# Nanobody substitutions against an acylphosphatase

The starting design was a 116-residue nanobody directed at an acylphosphatase from Actinomycetota, and the model could not say with confidence how it sat on that target. All structures and binding effects described here were computed, not measured.

Target sequence: MEDRTRVHVFVNGDLPQQEFCDAIATKAEEQNVTGWVKALSDGRIEAVLEGPRDEVYRVVGLCRAGPKGAKVDGVQVDREPPKNEKTFKKKK

Starting nanobody: QLQLVESGGGLVQAGGSMRLSCAASGSIIHIEMGWHRQAPGKQRELVAAIDNFALLRDDSVKGRFTISRDNTKNTVYLQMNSLKVEDTAVYYCARGIDDLFYFDYWGQGTQVTVSS

The two are predicted to dock like this:
């Protein structure tokens, strides 16, 4: 069995935040990735992604590209020890 | 074929700083590049990675290590600050094969030894 991967992600750029959060949540659910995503007041997106390694990094791949209308300038990815997240949710 | 040559390793006291360099024999533009390390008795682990947009780092080095690259010199750097004995390992420069932080080719490695 492969170990679970957890990453803490910040996306910066000129971002349509609600569409970005929706895209991340949809992709995470498709990939059986748990965690959460949040639009930050400074314009960034913050996410925690936990699950199988390849699936987690596929969601990170979405963060690089962004949904239509996004101009992604950077993605910071910090690996963390897994915390056994059970679901994926959008935070307020 | 692409060759990767690491340099800059050596002996350093805990709390010290060191910069590793990885010279590539060809262009690294559009390529994911990474630093991995292998401590005695442990598996090789990804420490930090970089591409055109993304910076990845492991929690164990967060705030202490910085990956960067100079595309004009085909060189990747790992700046290591606040070094700990636990950072002792062979450090490998690696080339990625896709957008998933998989690395399929490594240099020969450079030893970093942190003494207390």
């Amino acid at each position: 069995m492969e170990d679970r991967t957890r990453v803490h992600v910040f996306v910066n750029g000129d971002l349509p935040q609600q569409e970005f959060c929706d895209a991340i949540a949809t992709k995470a659910e498709e990939q059986n990735v748990t965690g959460w995503v949040k639009a930050l007041s400074d314009g960034r997106i913050e996410a925690v992604l936990e699950g199988p390694r390849d699936e987690v990094y596929r969601v990170v791949g979405l963060c690089r590209a962004g949904p239509k209308g996004a101009k992604v300038d950077g993605v910071q990815v910090d690996r963390e020890p897994p915390k056994n997240e059970k679901t994926f949710k959008k935070k307020k | 074929q692409l060759q990767l040559v690491e340099s800059g390793g050596g002996l350093v006291q805990a709390g010290g700083s060191m910069r590793l360099s990885c010279a590539a024999s060809g262009s690294i533009i559009h390529i994911e590049m990474g630093w991995h390390r292998q401590a005695p008795g442990k598996q090789r682990e990804l420490v930090a990675a970089i591409d055109n947009f993304a910076l990845l780092r492991d929690d164990s080095v967060k705030g202490r290590f910085t990956i960067s690259r100079d595309n004009t010199k085909n060189t990747v750097y790992l700046q290591m600050n606040s070094l700990k004995v636990e950072d002792t390992a062979v450090y490998y420069c690696a080339r990625g094969i896709d957008d998933l932080f998989y690395f399929d080719y490594w240099g020969q490695g450079t030893q970093v030894t942190v003494s207390s």

Residues are numbered sequentially along each chain, not by an antibody scheme. Each variant was made from the current lead, initially this design, and compared with it.

## Leu100Asn

Leu100, in the nanobody's CDR3, had no assignable contacts and was replaced with the similarly sized but polar asparagine. Predicted binding was weaker. The variant could not be placed reliably either, so no contact explained the result.

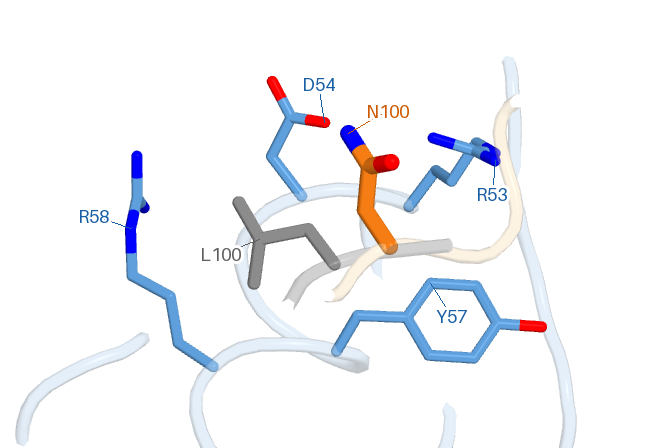
Leu100Asn, with the old side chain in gray, the new one in orange, and target Arg53, Asp54, Tyr57 and Arg58 in blue. These views use one predicted model apiece and draw its polar contacts as dashes; only those that persist from model to model count as bonds in the text.

## Ala54Leu

In CDR2, Ala54, whose partners were likewise unknown, was enlarged to leucine. By the model, this variant was more likely to bind, and it became the current lead. The nanobody now took up a defined position, with Leu54 against target Arg64 on a helix and Val75 and Val77 on a strand. The larger hydrophobic side chain probably anchored CDR2 between these elements.

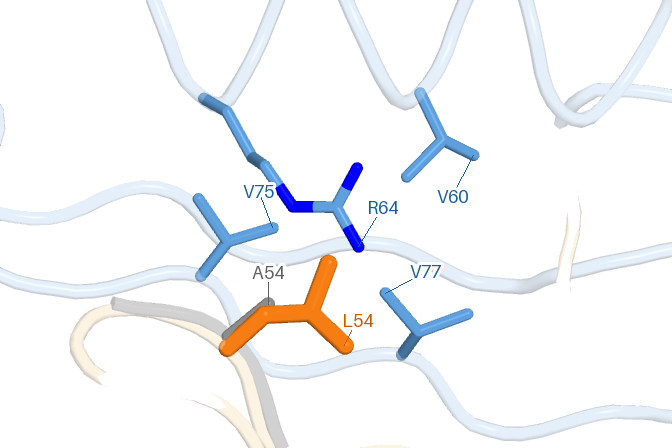
Ala54Leu with target Val60, Arg64, Val75 and Val77.

## Phe53Val

The neighbouring Phe53, which made a backbone hydrogen bond with target Val75, was changed to valine. The modelled interaction got much stronger, and the substitution was carried forward. Val53 kept that bond, while binder Asp99 lost a backbone hydrogen bond to target Arg64. These contacts did not explain the gain, though valine's preference for strand conformations may have helped in this background.

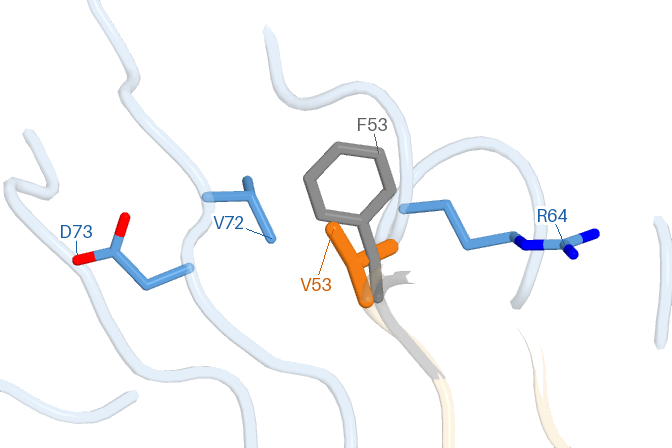
Phe53Val with target Arg64, Val72 and Asp73.

## Tyr102Ile

Tyr102 in CDR3 lay against target Arg53 and Asp54 and hydrogen-bonded to the latter. With isoleucine there, predicted binding was far weaker, so tyrosine stayed. Ile102 found no lasting contact, and binder Leu100 came away from target Asp54. A shorter, purely aliphatic side chain seemed poorly matched to this charged patch.

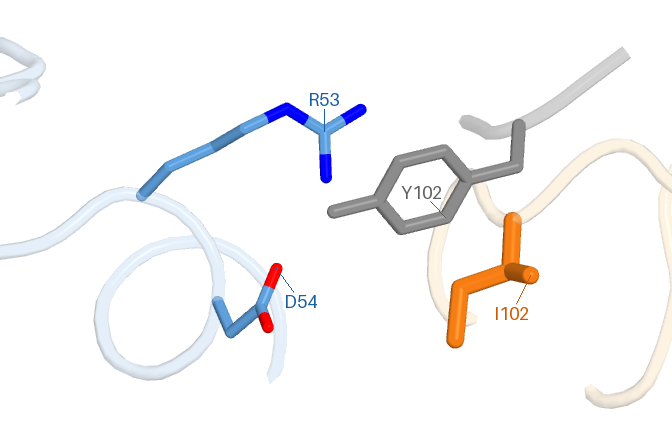
Tyr102Ile with target Arg53 and Asp54.

## Arg57Leu

Leucine replaced CDR2 Arg57, which paired through its backbone with target Val77 and Arg79 and formed a salt bridge with Asp78. The substitution was predicted to be harmless but offered no advantage, and it was not kept. The backbone bonds survived, whereas that salt bridge disappeared, as did another between binder Asp99 and target Arg64, where a backbone hydrogen bond formed instead. The charge at position 57 appeared dispensable.

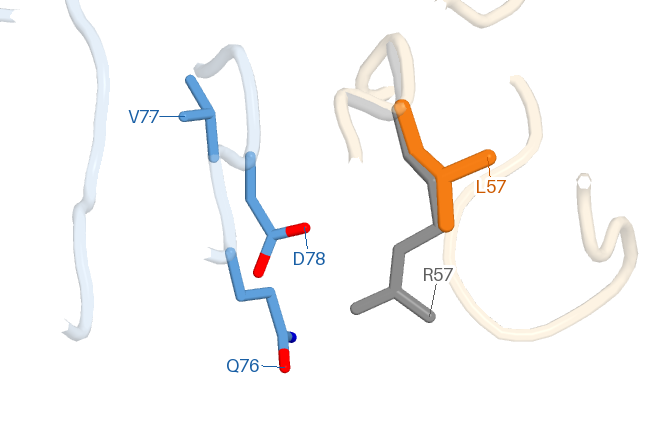
Arg57Leu with target Gln76, Val77 and Asp78.

## Leu56Val

Leu56 in CDR2, resting on target Tyr57 and Val77, was shortened to valine. This was predicted to be very harmful, and the current lead stood. Val56 touched target Val77 and Arg79 but no longer Tyr57, and binder Leu54 lost its contact with Val77. Leucine's extra reach was probably needed to bridge the target's helix and strand.

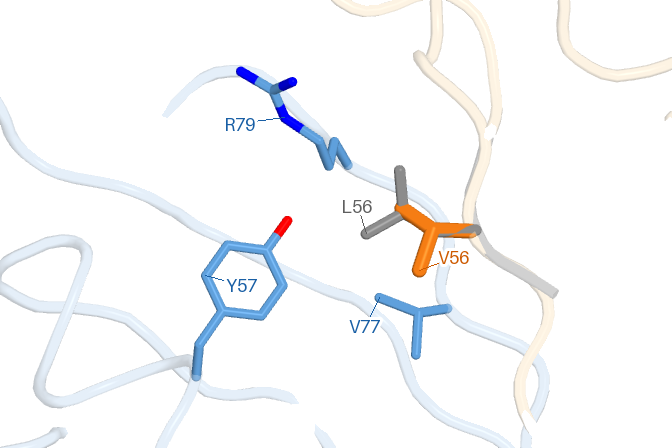
Leu56Val with target Tyr57, Val77 and Arg79.

## Arg57Gly

Glycine removed the whole side chain of binder Arg57, the salt-bridge partner of target Asp78. Predicted binding was essentially unchanged, and arginine remained. Gly57 still paired with the backbone of target Val77 and Arg79. Elsewhere, binder Asp99 gained contact with target Arg64, and binder Lys62 lost contact with target Asp78. Again, the main chain seemed to do the useful work at this position.

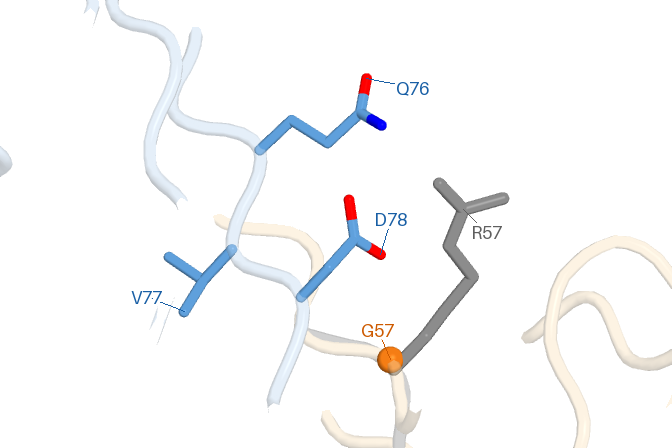
Arg57Gly with target Gln76, Val77 and Asp78.

## Leu55Thr

Threonine took the place of CDR2 Leu55, whose backbone hydrogen-bonded to that of target Val75 and Val77. Predicted binding was stronger, making this variant the current lead. Thr55 bonded to the same partners, and binder Asp99 lost its salt bridge with target Arg64, so the contacts gave no clear reason. Threonine favors extended conformations and may have steadied the strand pairing.

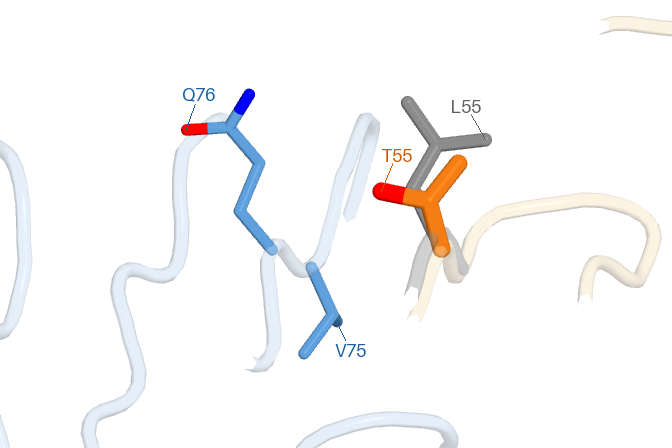
Leu55Thr with target Val75 and Gln76.

## Val53Tyr

Binder Val53, which touched target Asp73 and shared a backbone bond with Val75, was exchanged for tyrosine. The model made this variant less likely to bind, and it was set aside. Tyr53 kept the backbone bond but lost the Asp73 contact, although binder Leu54 and Asp59 gained contacts with target Arg64 and Glu80, respectively. As with the original phenylalanine, an aromatic ring may have fitted awkwardly in these surroundings.

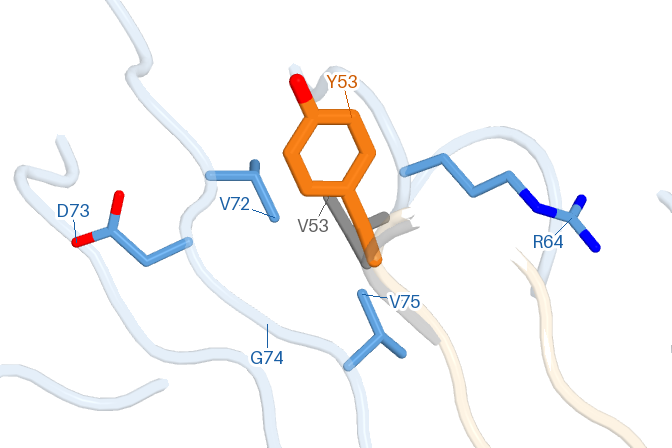
Val53Tyr with target Arg64, Val72, Asp73, Gly74 and Val75.

## Tyr102His

Binder Tyr102, lying on target Arg53 and hydrogen-bonded to Asp54, was changed to histidine. The modelled interaction held steady, and the current lead was retained. His102 gave up tyrosine's packing but hydrogen-bonded to both target residues. Set beside the isoleucine result, this suggested that the patch suited a ring able to form hydrogen bonds.

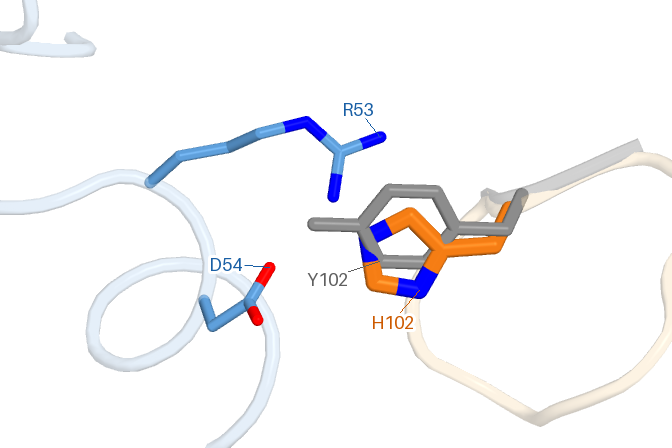
Tyr102His with target Arg53 and Asp54.

## Glu32Leu + Asp51Leu

Glu32 in CDR1 and Asp51 in CDR2 each formed a salt bridge with target Arg64, and both became leucine. Together the substitutions were predicted to be helpful, and both entered the current lead. Leu51 lay against Arg64, while Leu32 made no persistent target contact. Binder Val53 and Leu54 gained contacts with target Gly74 and Arg64, respectively, and framework Leu46 added a backbone hydrogen bond to target Arg79.

Burying carboxylates carries a desolvation cost, so hydrophobic packing along the arginine may have been the better bargain. Neither substitution was tested alone, so the credit could not be divided.

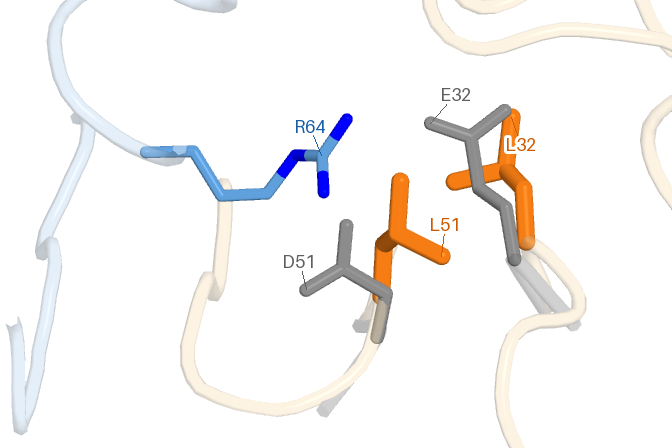
Glu32Leu + Asp51Leu with target Arg64.

## Arg57Ile

Binder Arg57, still paired with target Val77 and Arg79 and salt-bridged to Asp78, was replaced with isoleucine. By the model, the variant was far less likely to bind, and it was dropped. It had no reliable placement, leaving no contacts to interpret. Lost charge alone seemed an unlikely cause, since leucine and glycine had been tolerated. Branching next to the backbone may have interfered, or the intervening substitutions may have made this position less forgiving.

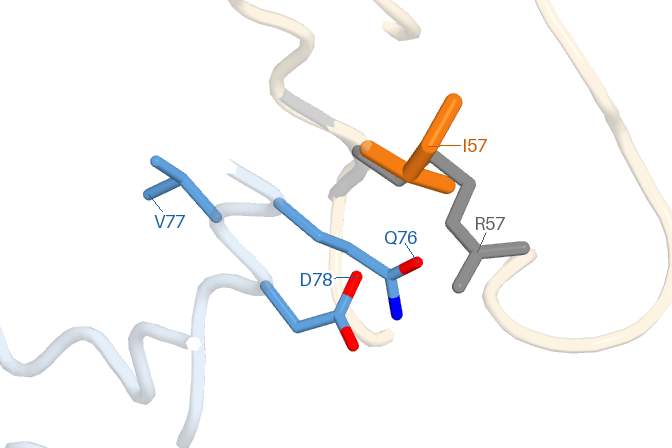
Arg57Ile laid onto the earlier design's pose, with target Gln76, Val77 and Asp78.

## Val53Gln

Glutamine was substituted for binder Val53, which now touched target Asp73 and Gly74 as well as pairing with Val75. Predicted binding hardly moved, so valine stayed. Gln53 preserved those contacts and also reached target Arg64 and Val72, hydrogen-bonding to their backbones. The new bonds perhaps only repaid the cost of taking an amide out of water.

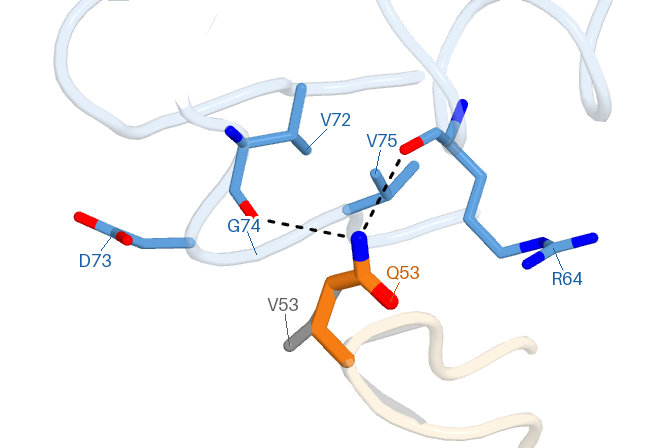
Val53Gln with target Arg64, Val72, Asp73, Gly74 and Val75.

## Leu51Ala

Binder Leu51, which leaned on target Arg64, was trimmed to alanine. The modelled interaction got weaker, and leucine was kept. Ala51 only grazed the arginine, suggesting that leucine's bulk contributed something beyond the absence of a negative charge.

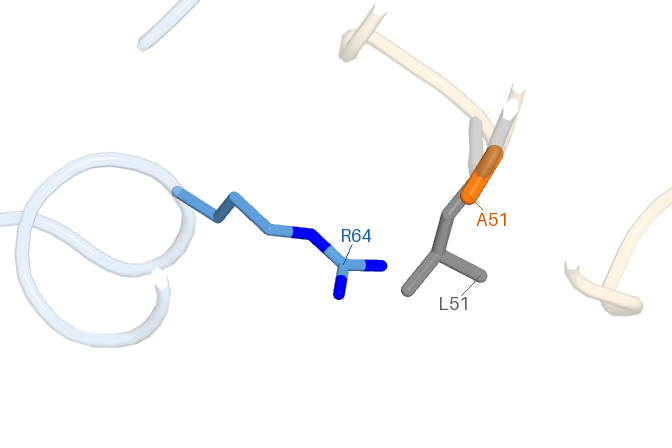
Leu51Ala with target Arg64.

## Val53Phe

This variant restored the original phenylalanine in place of binder Val53, which sat against target Asp73 and Gly74. The reversal was predicted to be neutral and was not adopted. Phe53 kept the backbone bond to target Val75 and spread over Arg64 and Val72 through Val75. Valine's earlier large advantage thus appeared to depend on context: the substitutions at binder positions 32, 51 and 55 may have let the ring settle differently.

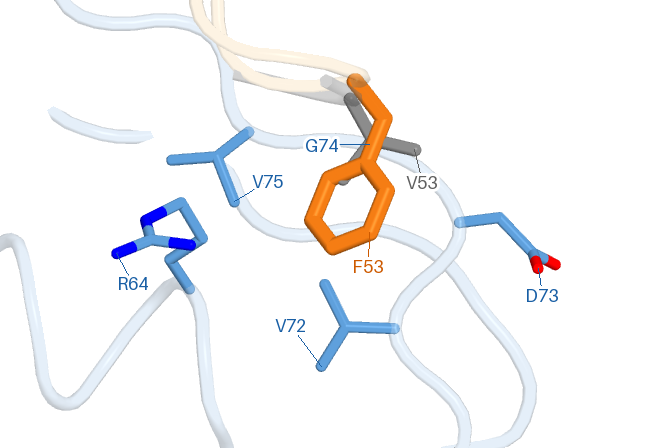
Val53Phe with target Arg64, Val72, Asp73, Gly74 and Val75.

## Leu100Val

Leu100 in CDR3 contacted target Tyr57 and Arg58 and made a backbone hydrogen bond to Arg53. Shortening it to valine was predicted to be harmful, and the current lead was unchanged. Val100 retained the hydrogen bond and the Tyr57 contact but fell short of Arg58. Together with the asparagine result, this pointed to a need for both length and hydrophobicity.

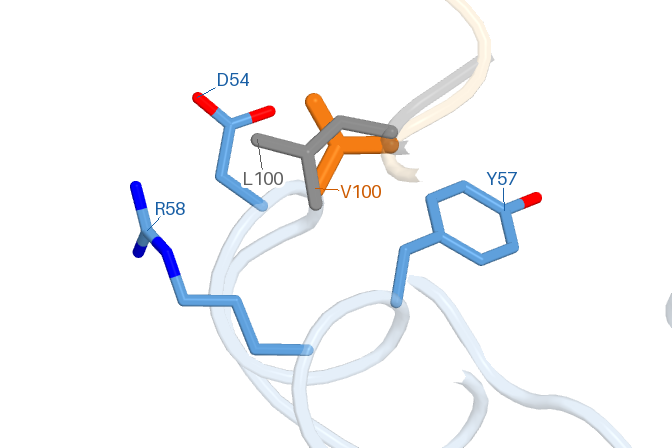
Leu100Val with target Asp54, Tyr57 and Arg58.

## The best design and what the target favors

The best design combined Glu32Leu + Asp51Leu + Phe53Val + Ala54Leu + Leu55Thr. Its predicted binding was far stronger than that of the start, and its interface was modelled with confidence.

Its sequence: QLQLVESGGGLVQAGGSMRLSCAASGSIIHILMGWHRQAPGKQRELVAAILNVLTLRDDSVKGRFTISRDNTKNTVYLQMNSLKVEDTAVYYCARGIDDLFYFDYWGQGTQVTVSS

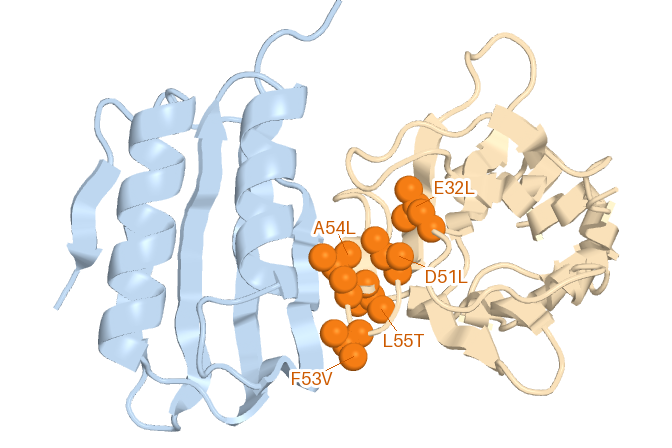
The whole complex, with the target in pale blue, the nanobody in pale orange, and side chains that differ from the start as orange spheres.

In this complex, CDR2 ran along a target strand, with binder residues 53, 55 and 57 pairing through their backbones with target Val75, Val77 and Arg79. CDR3 residues 99 to 102 covered the adjacent helix. Binder Asp58, Lys62 and Asp99 formed salt bridges with target Arg79, Glu80 and Arg64, respectively, though those binder positions were never varied.

The predictions favored supporting this backbone pairing with hydrophobic side chains of sufficient reach: binder Leu51 on target Arg64, binder Leu54 and Leu56 between helix and strand, and binder Leu100 on target Tyr57 and Arg58. They also favored threonine over leucine at binder position 55, and a hydrogen-bonding ring, tyrosine or histidine, at 102. Valine was the most dependable choice at 53, although glutamine and phenylalanine matched it in the best design. Arginine was safe at 57, where leucine and glycine had been tolerated in an earlier background.

By the same predictions, a binder should avoid shorter side chains at 51, 54, 56 and 100, asparagine at 100, isoleucine at 57 or 102, and, at least in the background tested, tyrosine at 53.